An asparagine stands out from the mostly greasy side chains at this binding site, offering a hydrogen-bonding partner among leucines and isoleucines. The target is a 6-phosphogluconate dehydrogenase-like protein from Pseudomonas, possibly just one domain of it, and the binder is a 70-residue helical miniprotein.

Target: MPGTTIGMVGNGQLGLPIATNLLAAGFRVVDYRRRDREAFVQQGGIALQSPAAVAAEANFILTCLPCEESHLEIMEGPDGILQSIGPQHSLIEIGTYRKAFKQRIAQRIELRGARALEAEVSGTPSMVLLSLVEYLRHRLCRSAA

Starting binder: REEIEEYFERAEDDPEALVKFLQERAKKSDDILEAIRLLIMGAIVTVLAAEGDEEGLEDLREYVEEYLNQ

Folding the sequences together gives this model.
């Protein structure tokens, strides 16, 4: 797994700590962000100019977005990542949204041939800690709106 | 594994040590999704520590221990 490139899109306050840990574990990290590019690059990350560019360089892409509206913009908007993904891609959602919203996004991803995965909820037995992680994700992934 | 049990029995409430422990386990994992989960948990530890949220850190430490021992 060293040398594997991980993509990140929509990184708020949680995104930089995640990128730091990915880099420390030996991953190559590319991301698209509207702010704080210099801090990310200083830690060894590679800042790209669009979600499409992230999809061109990484087959595993983490999405960490503060709300459903921002998620739709990054995924489906102009130069959105859904226009650039294909069968080689796995998109990994770091959050919990309404079931219907998650199903809609997963269907859109799968229509492009990619896999839709969830990193946060798989295999977790604790409902109390899941609620804590969801609270922190919402609080920490807030972007400038 | 016995290594996990030894860590959590001996470890102080040191967030940096927990993050490093999770980084080391992620490096050894052959499952990229497992590695990502471990590193996300470490990122949350870092943020809670920066905010001084001792209750959040205790809850997350217990969650991580339970997750690793499943």
């Amino acid at each position: 797994m060293p040398g594997t490139t991980i993509g990140m899109v929509g990184n708020g306050q949680l995104g930089l700590p995640i990128a730091t840990n990915l880099l420390a574990a030996g991953f190559r990290v590319v991301d698209y962000r509207r702010r704080d590019r210099e801090a990310f690059v200083q830690q060894g990350g590679i800042a790209l100019q669009s979600p499409a560019a992230v999809a061109a360089e990484a087959n595993f892409i983490l999405t960490c977005l503060p709300c459903e509206e921002s998620h739709l913009e990054i995924m489906e908007g102009p130069d959105g990542i859904l226009q650039s993904i294909g069968p080689q891609h796995s998109l990994i959602e770091i959050g919990t949204y309404r079931k219907a919203f998650k199903q809609r996004i997963a269907q859109r991803i799968e229509l492009r041939g990619a896999r839709a995965l969830e990193a946060e909820v798989s295999g977790t037995p604790s409902m109390v800690l899941l609620s804590l992680v969801e609270y922190l994700r919402h609080r920490l992934c807030r972007s400038a709106a | 594994r016995e290594e996990i049990e030894e860590y959590f029995e001996r470890a102080e409430d040191d967030p940096e040590a927990l993050v490093k422990f999770l980084q080391e386990r992620a490096k050894k994992s052959d499952d990229i999704l497992e590695a990502i989960r471990l590193l996300i948990m470490g990122a949350i530890v870092t943020v809670l520590a920066a905010e001084g949220d001792e209750e959040g850190l205790e809850d997350l430490r217990e969650y991580v221990e339970e997750y690793l021992n499943q």

All structures and binding effects here are model predictions, and experiments might show otherwise. That asparagine, target N21, initially accepts contacts from binder Q23 and L39, with the binder's third helix supplying most of the interface. Each mutant is built on and compared with the working design, the best so far.

## Mutant 1: I44Y

I44Y makes the modelled interaction stronger. The isoleucine only grazes target L14 and L136, whereas tyrosine packs against both and reaches L129. Its broad ring probably fills space among these leucines. Y44 enters the working design.

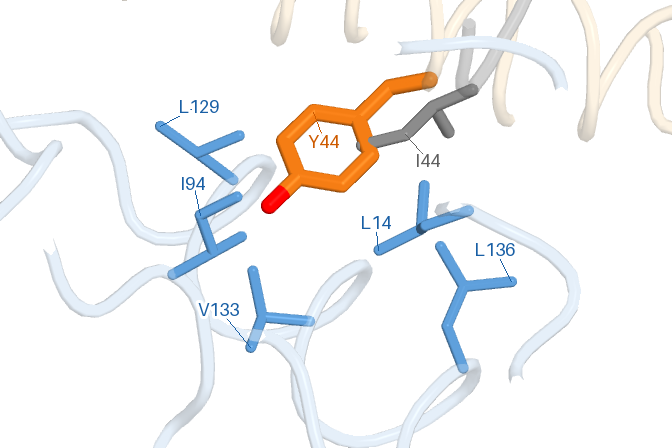
I44Y near target L14, L129 and L136, with the old side chain gray, the new one orange and target residues blue. The close-ups each come from a single predicted structure, whose polar contacts are dashed; only those that persist from model to model count as bonds in the text.

## Mutant 2: R37Q

With R37Q, the modelled interaction is essentially unchanged. The arginine has no lasting contact in the working design, and glutamine merely brushes target A119, E120, V121 and R137. R37 stays.

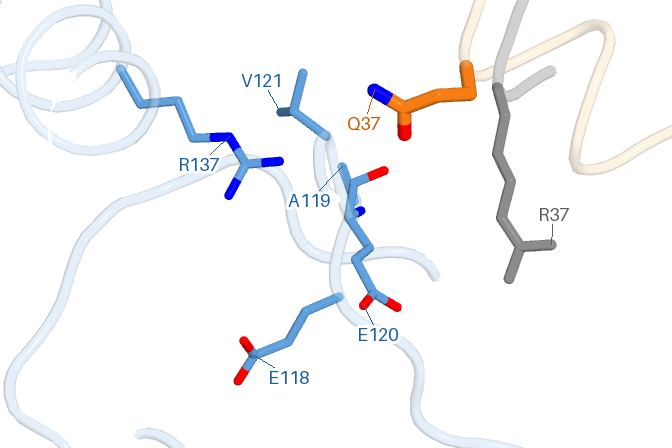
R37Q beside target A119, E120, V121 and R137.

## Mutant 3: V19M, Y44F, Y63E

Together, V19M, Y44F and Y63E weaken the modelled interaction. F44 keeps target L14 and L129 but trades L136 for V133, while M19 and E63 hardly meet the target. Losing the tyrosine hydroxyl may matter, though no swap is tested alone.

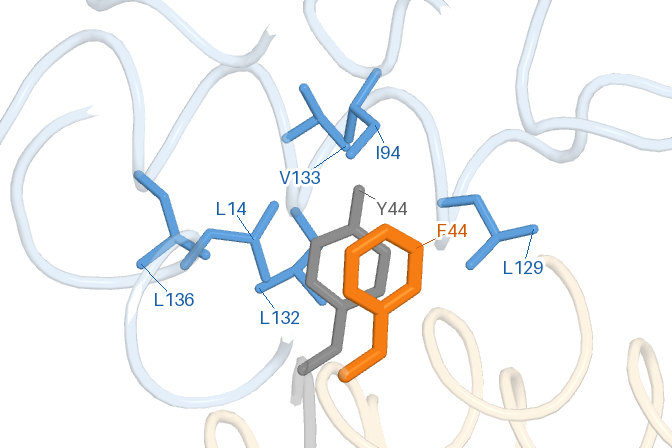
Y44F among target L14, L129, V133 and L136.

## Mutant 4: K27W, S29I, Y44M

The modelled interaction gets much weaker with K27W, S29I and Y44M. W27 adds target P2 to its A25 contact, and position 29 still skims M1. M44 holds target L14 but exchanges L129 and L136 for L132 and V133, and the binder shifts. A flexible methionine may replace the ring poorly, but the other swaps could contribute.

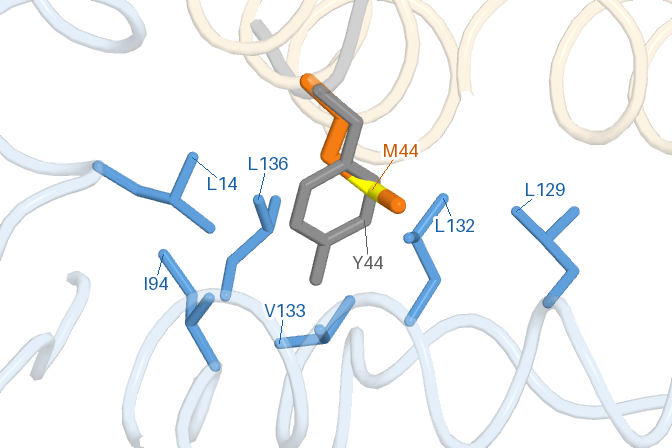
Y44M with target L14, L129, L132, V133 and L136.

## Mutant 5: L39V, A43L, E51W

Combining L39V, A43L and E51W leaves the modelled interaction far weaker. V39 loses the backbone hydrogen bond to target N21 and the packing on A25 and F27. L43 keeps target I18 but loses P17, while W51 finds Y135. The binder moves, pulling its Y44 off target L14, perhaps because leucine crowds the space alanine occupied.

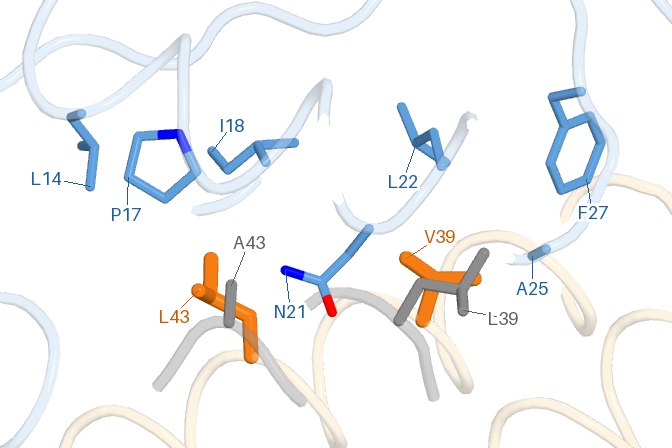
L39V and A43L facing target P17, I18, N21, L22, A25 and F27.

## Mutant 6: Q23T

Q23T makes little difference to the modelled interaction. The shorter threonine gives up a hydrogen bond to target N21, keeps A24 and adds A25. Either the new packing compensates or that bond contributes little. Q23 is retained.

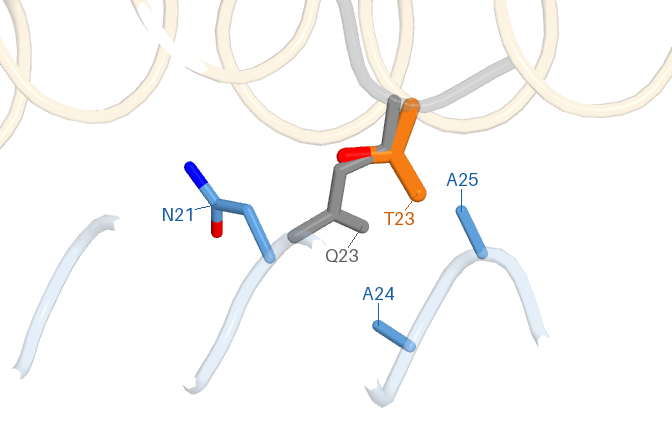
Q23T next to target N21, A24 and A25.

## Mutant 7: L48Y

The modelled interaction holds level with L48Y. Neither side chain makes a consistent target contact, so the ring has no evident work to do.

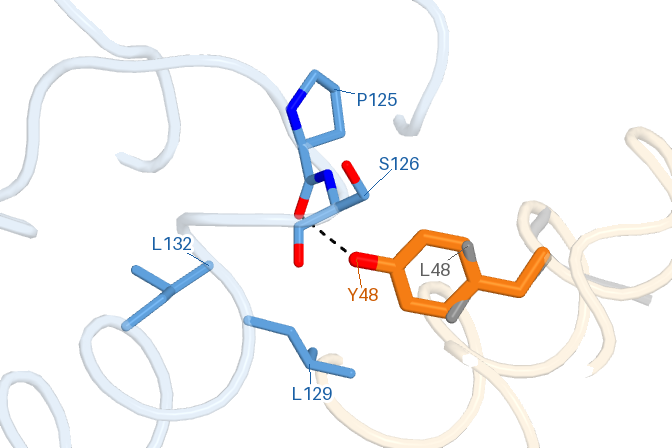
L48Y near target P125, S126, L129 and L132.

## Mutant 8: L48I

L48I also leaves the modelled interaction about where it was. Isoleucine reaches target L136, and binder M41 and Y63 pick up target V121, Y63 through a backbone hydrogen bond as well as packing. The contacts do not explain why no gain follows. L48 stays.

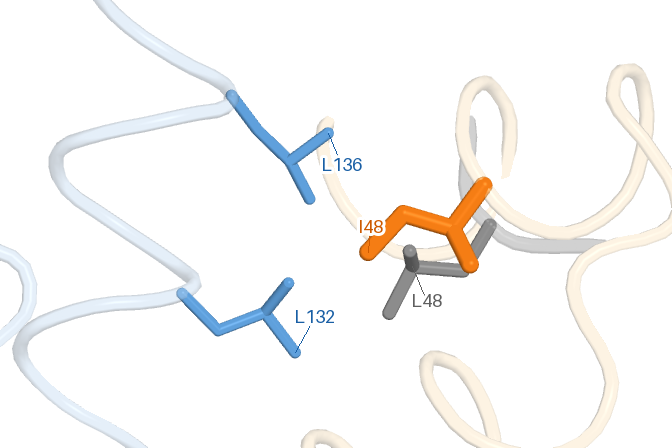
L48I alongside target L132 and L136.

## Mutant 9: A35V

A35V weakens the modelled interaction. Valine rests on target F27 just as alanine does, but binder Q23 loses target A24, and binder K27 and L39 lose target A25. The added bulk seems to prop the neighbouring surfaces apart.

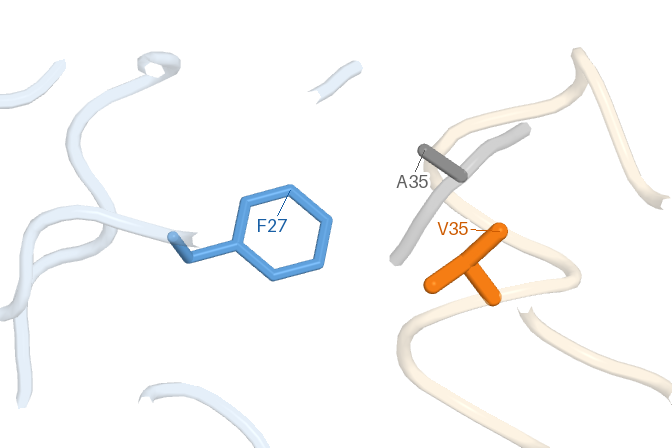
A35V against target F27.

## Mutant 10: K27R, D30K, I32V

After K27R, D30K and I32V, the modelled interaction is much the same. R27 adds a hydrogen bond to the backbone of target A24, and position 30 still grazes M1. V32 keeps target M1 and F60 but drops T4, I6 and F27. Gains and losses may cancel, and none of the swaps is kept.

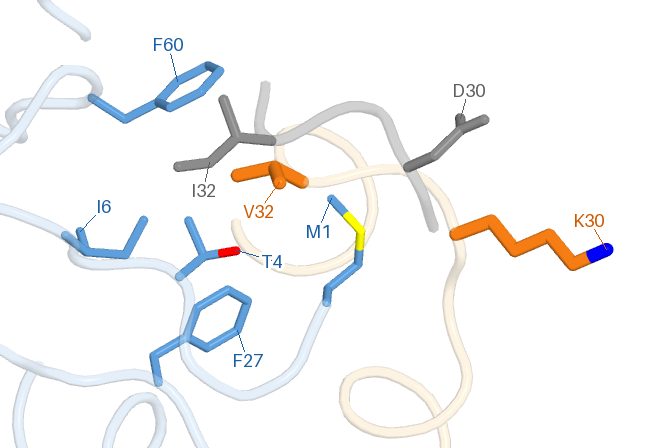
I32V and D30K near target M1, T4, I6, F27 and F60.

## Mutant 11: A35I

The modelled interaction gets weaker with A35I. Contact with target F27 persists, but binder Q23 loses its hydrogen bond to target N21 and its packing on A24, and binder K27 leaves target A25. As with valine, a branched side chain appears too bulky here.

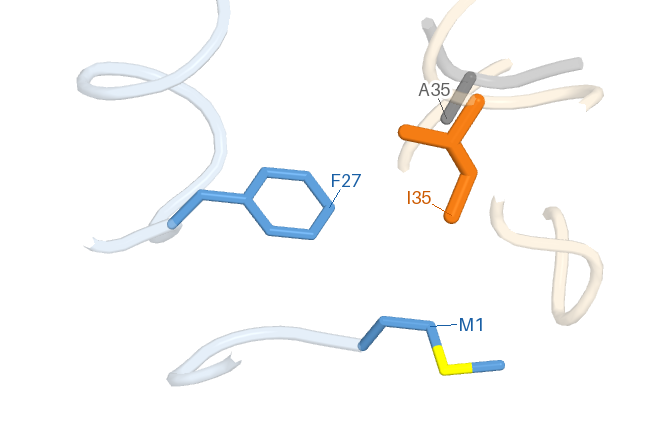
A35I beside target M1 and F27.

## Mutant 12: A43W

A43W makes the modelled interaction far weaker. Alanine lies snugly against target P17 and I18, whereas the tryptophan mutant has no reliable predicted placement. There is probably no room for a double ring where these helices meet.

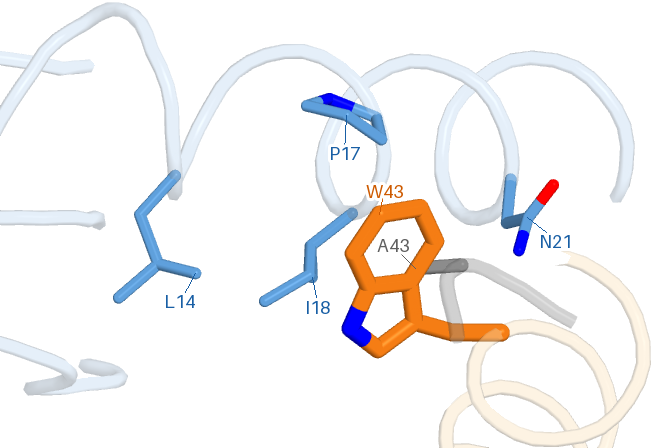
A43W with target L14, P17, I18 and N21.

## Mutant 13: L39F, E51R, Y63R

With L39F, E51R and Y63R, the modelled interaction weakens sharply. No trustworthy bound arrangement emerges, so the new contacts are unknown. L39 is enclosed by target N21, L22, A25 and F27, while E51 and Y63 have little or no contact. Crowding by F39 is plausible, although the two arginines cannot be excluded.

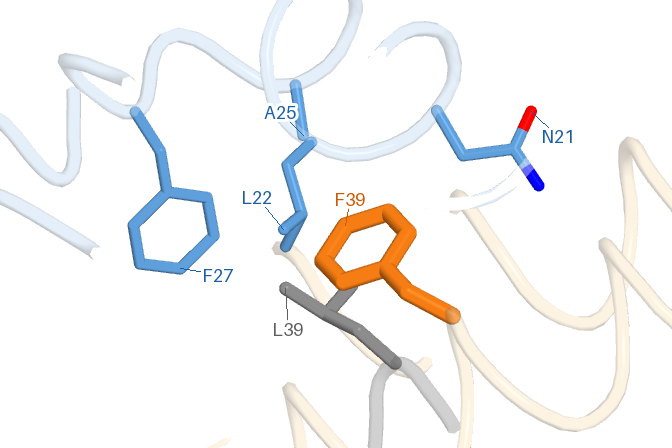
L39F amid target N21, L22, A25 and F27.

## Mutant 14: D30E, I32V, L39A

D30E, I32V and L39A together strengthen the modelled interaction. Position 30 still only brushes target M1, and V32 retains M1, F27 and F60 while releasing T4 and I6. A39 packs only on target L22, yet preserves the backbone hydrogen bond to N21.

The binder shifts, bringing its I36 onto target I6 and its L48 onto target L136. Smaller side chains may let the helix settle better, though no single swap can be credited. All three join Y44 in the working design.

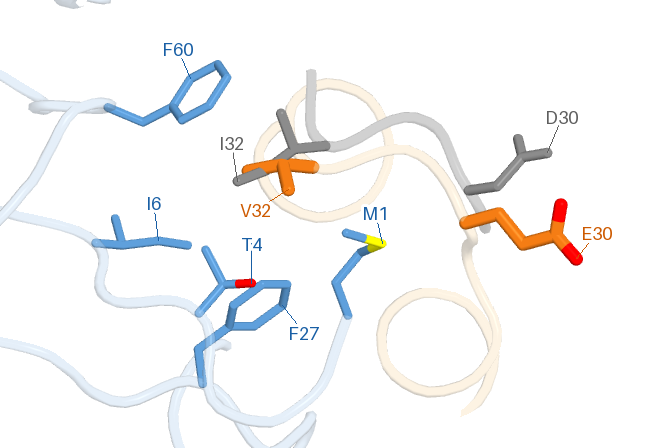
I32V and D30E near target M1, T4, I6, F27 and F60.

## Mutant 15: L48Y

On this new background, L48Y has no clear effect on the modelled interaction. Leucine now packs on target L132 and L136, and tyrosine forfeits both. The binder also moves, breaking a salt bridge between its E51 and target R139. These contacts seem dispensable, and L48 stays.

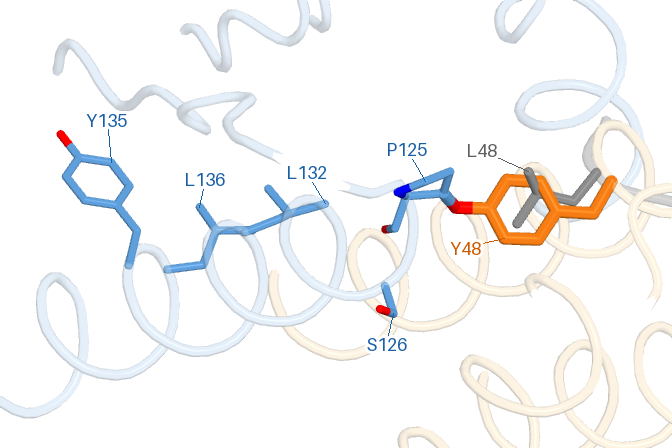
L48Y near target L132, Y135 and L136.

## Mutant 16: S29L, A43F, E51L

A much weaker modelled interaction follows S29L, A43F and E51L. L29 skims target M1 and P2, and L51 trades the R139 salt bridge for packing on S131 and Y135. F43 touches target L14, P17 and I18, as alanine does, but the binder is displaced and contacts rearrange along it. Given A43W, bulk at 43 is the likeliest cause.

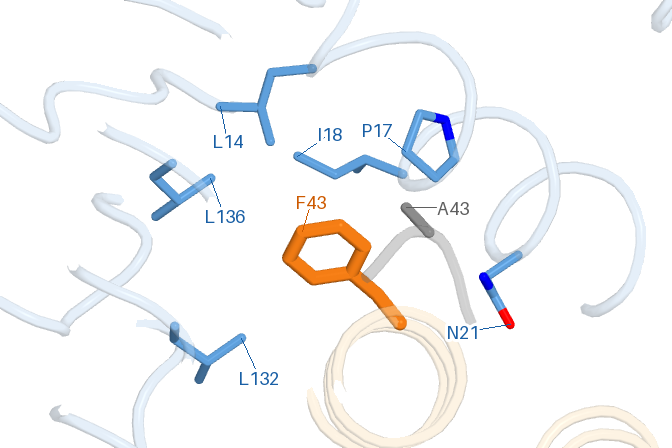
A43F against target L14, P17 and I18.

## Mutant 17: A26L, A35K, Y44W

A26L, A35K and Y44W yield a weaker modelled interaction. L26 packs on target N21 and A25, K35 stays on F27, and W44 adds V133 and L140 to L14 and L136. However, the binder shifts, its Q23 stops packing on target N21 and A24, and the salt bridge breaks. Enlarging position 35 may again be costly, but the swaps cannot be separated.

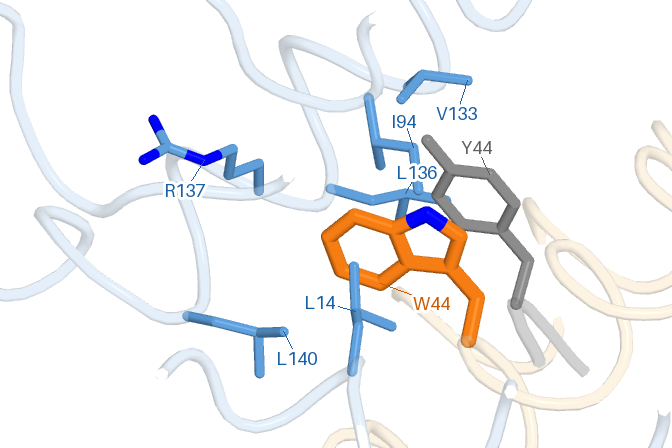
Y44W among target L14, V133, L136 and L140.

## Mutant 18: I36E

The modelled interaction becomes far weaker with I36E. Isoleucine packs on target I6 and L62, while the glutamate mutant cannot be placed with confidence. Burying a charge among these hydrocarbons would mean shedding water without gaining a polar partner.

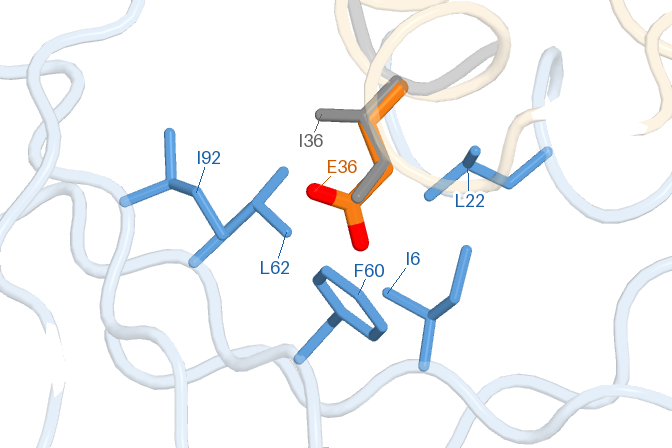
I36E, laid onto the working design's pose, near target I6, L22, F60, L62 and I92.

## Mutant 19: E30D, L33F, L48I

E30D, L33F and L48I leave the modelled interaction roughly unchanged. D30 grazes target M1 as before, F33 keeps F60, I92 and L117, and I48 loses L132 and L136. Binder R37 gains a hydrogen bond to the backbone of target E120, while binder I36 loses target I6. The swaps are not carried forward.

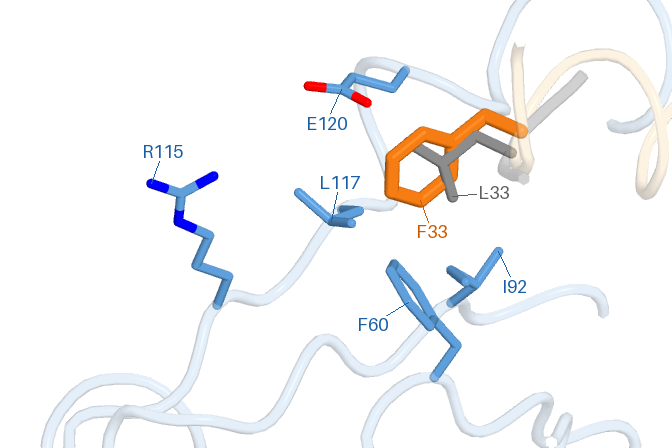
L33F beside target F60, I92 and L117.

## What the target wants

The best design is mutant 14, carrying D30E, I32V, L39A and I44Y. Its modelled interaction is far stronger than that of the starting binder.

Final binder: REEIEEYFERAEDDPEALVKFLQERAKKSEDVLEAIRLAIMGAYVTVLAAEGDEEGLEDLREYVEEYLNQ

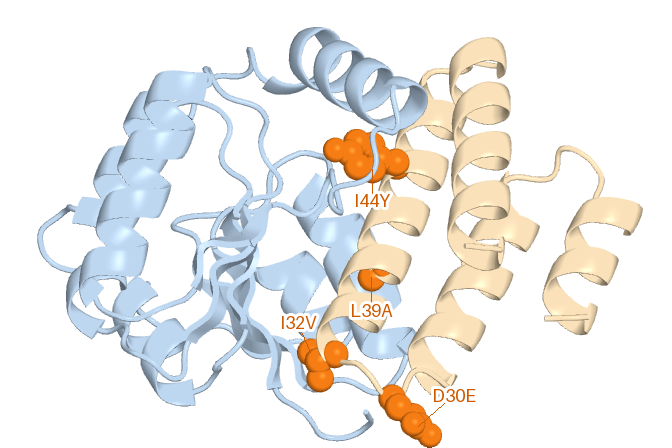
The final complex, with the target pale blue, the binder pale orange and side chains that differ from the start as orange spheres.

The predictions favor a hydrophobic face on the binder's third helix. V32, L33, I36 and I40 cover a target surface that includes I6, I18, F60, L62, I92 and I94. At binder position 44, tyrosine improves on isoleucine by packing among target leucines, notably L14 and L136. Phenylalanine, methionine and tryptophan appear there only in combinations predicted to be weaker.

Between these larger side chains, the predictions favor alanine at 35 against target F27, and at 43 against target P17 and I18. Alanine also suits 39, at least alongside V32 and E30, with its backbone bonded to target N21. Binder positions 23, 37 and 48 tolerate the swaps tried, and the E51 salt bridge appears optional. The clearest things to avoid are extra bulk at 35 or 43 and a buried negative charge at 36.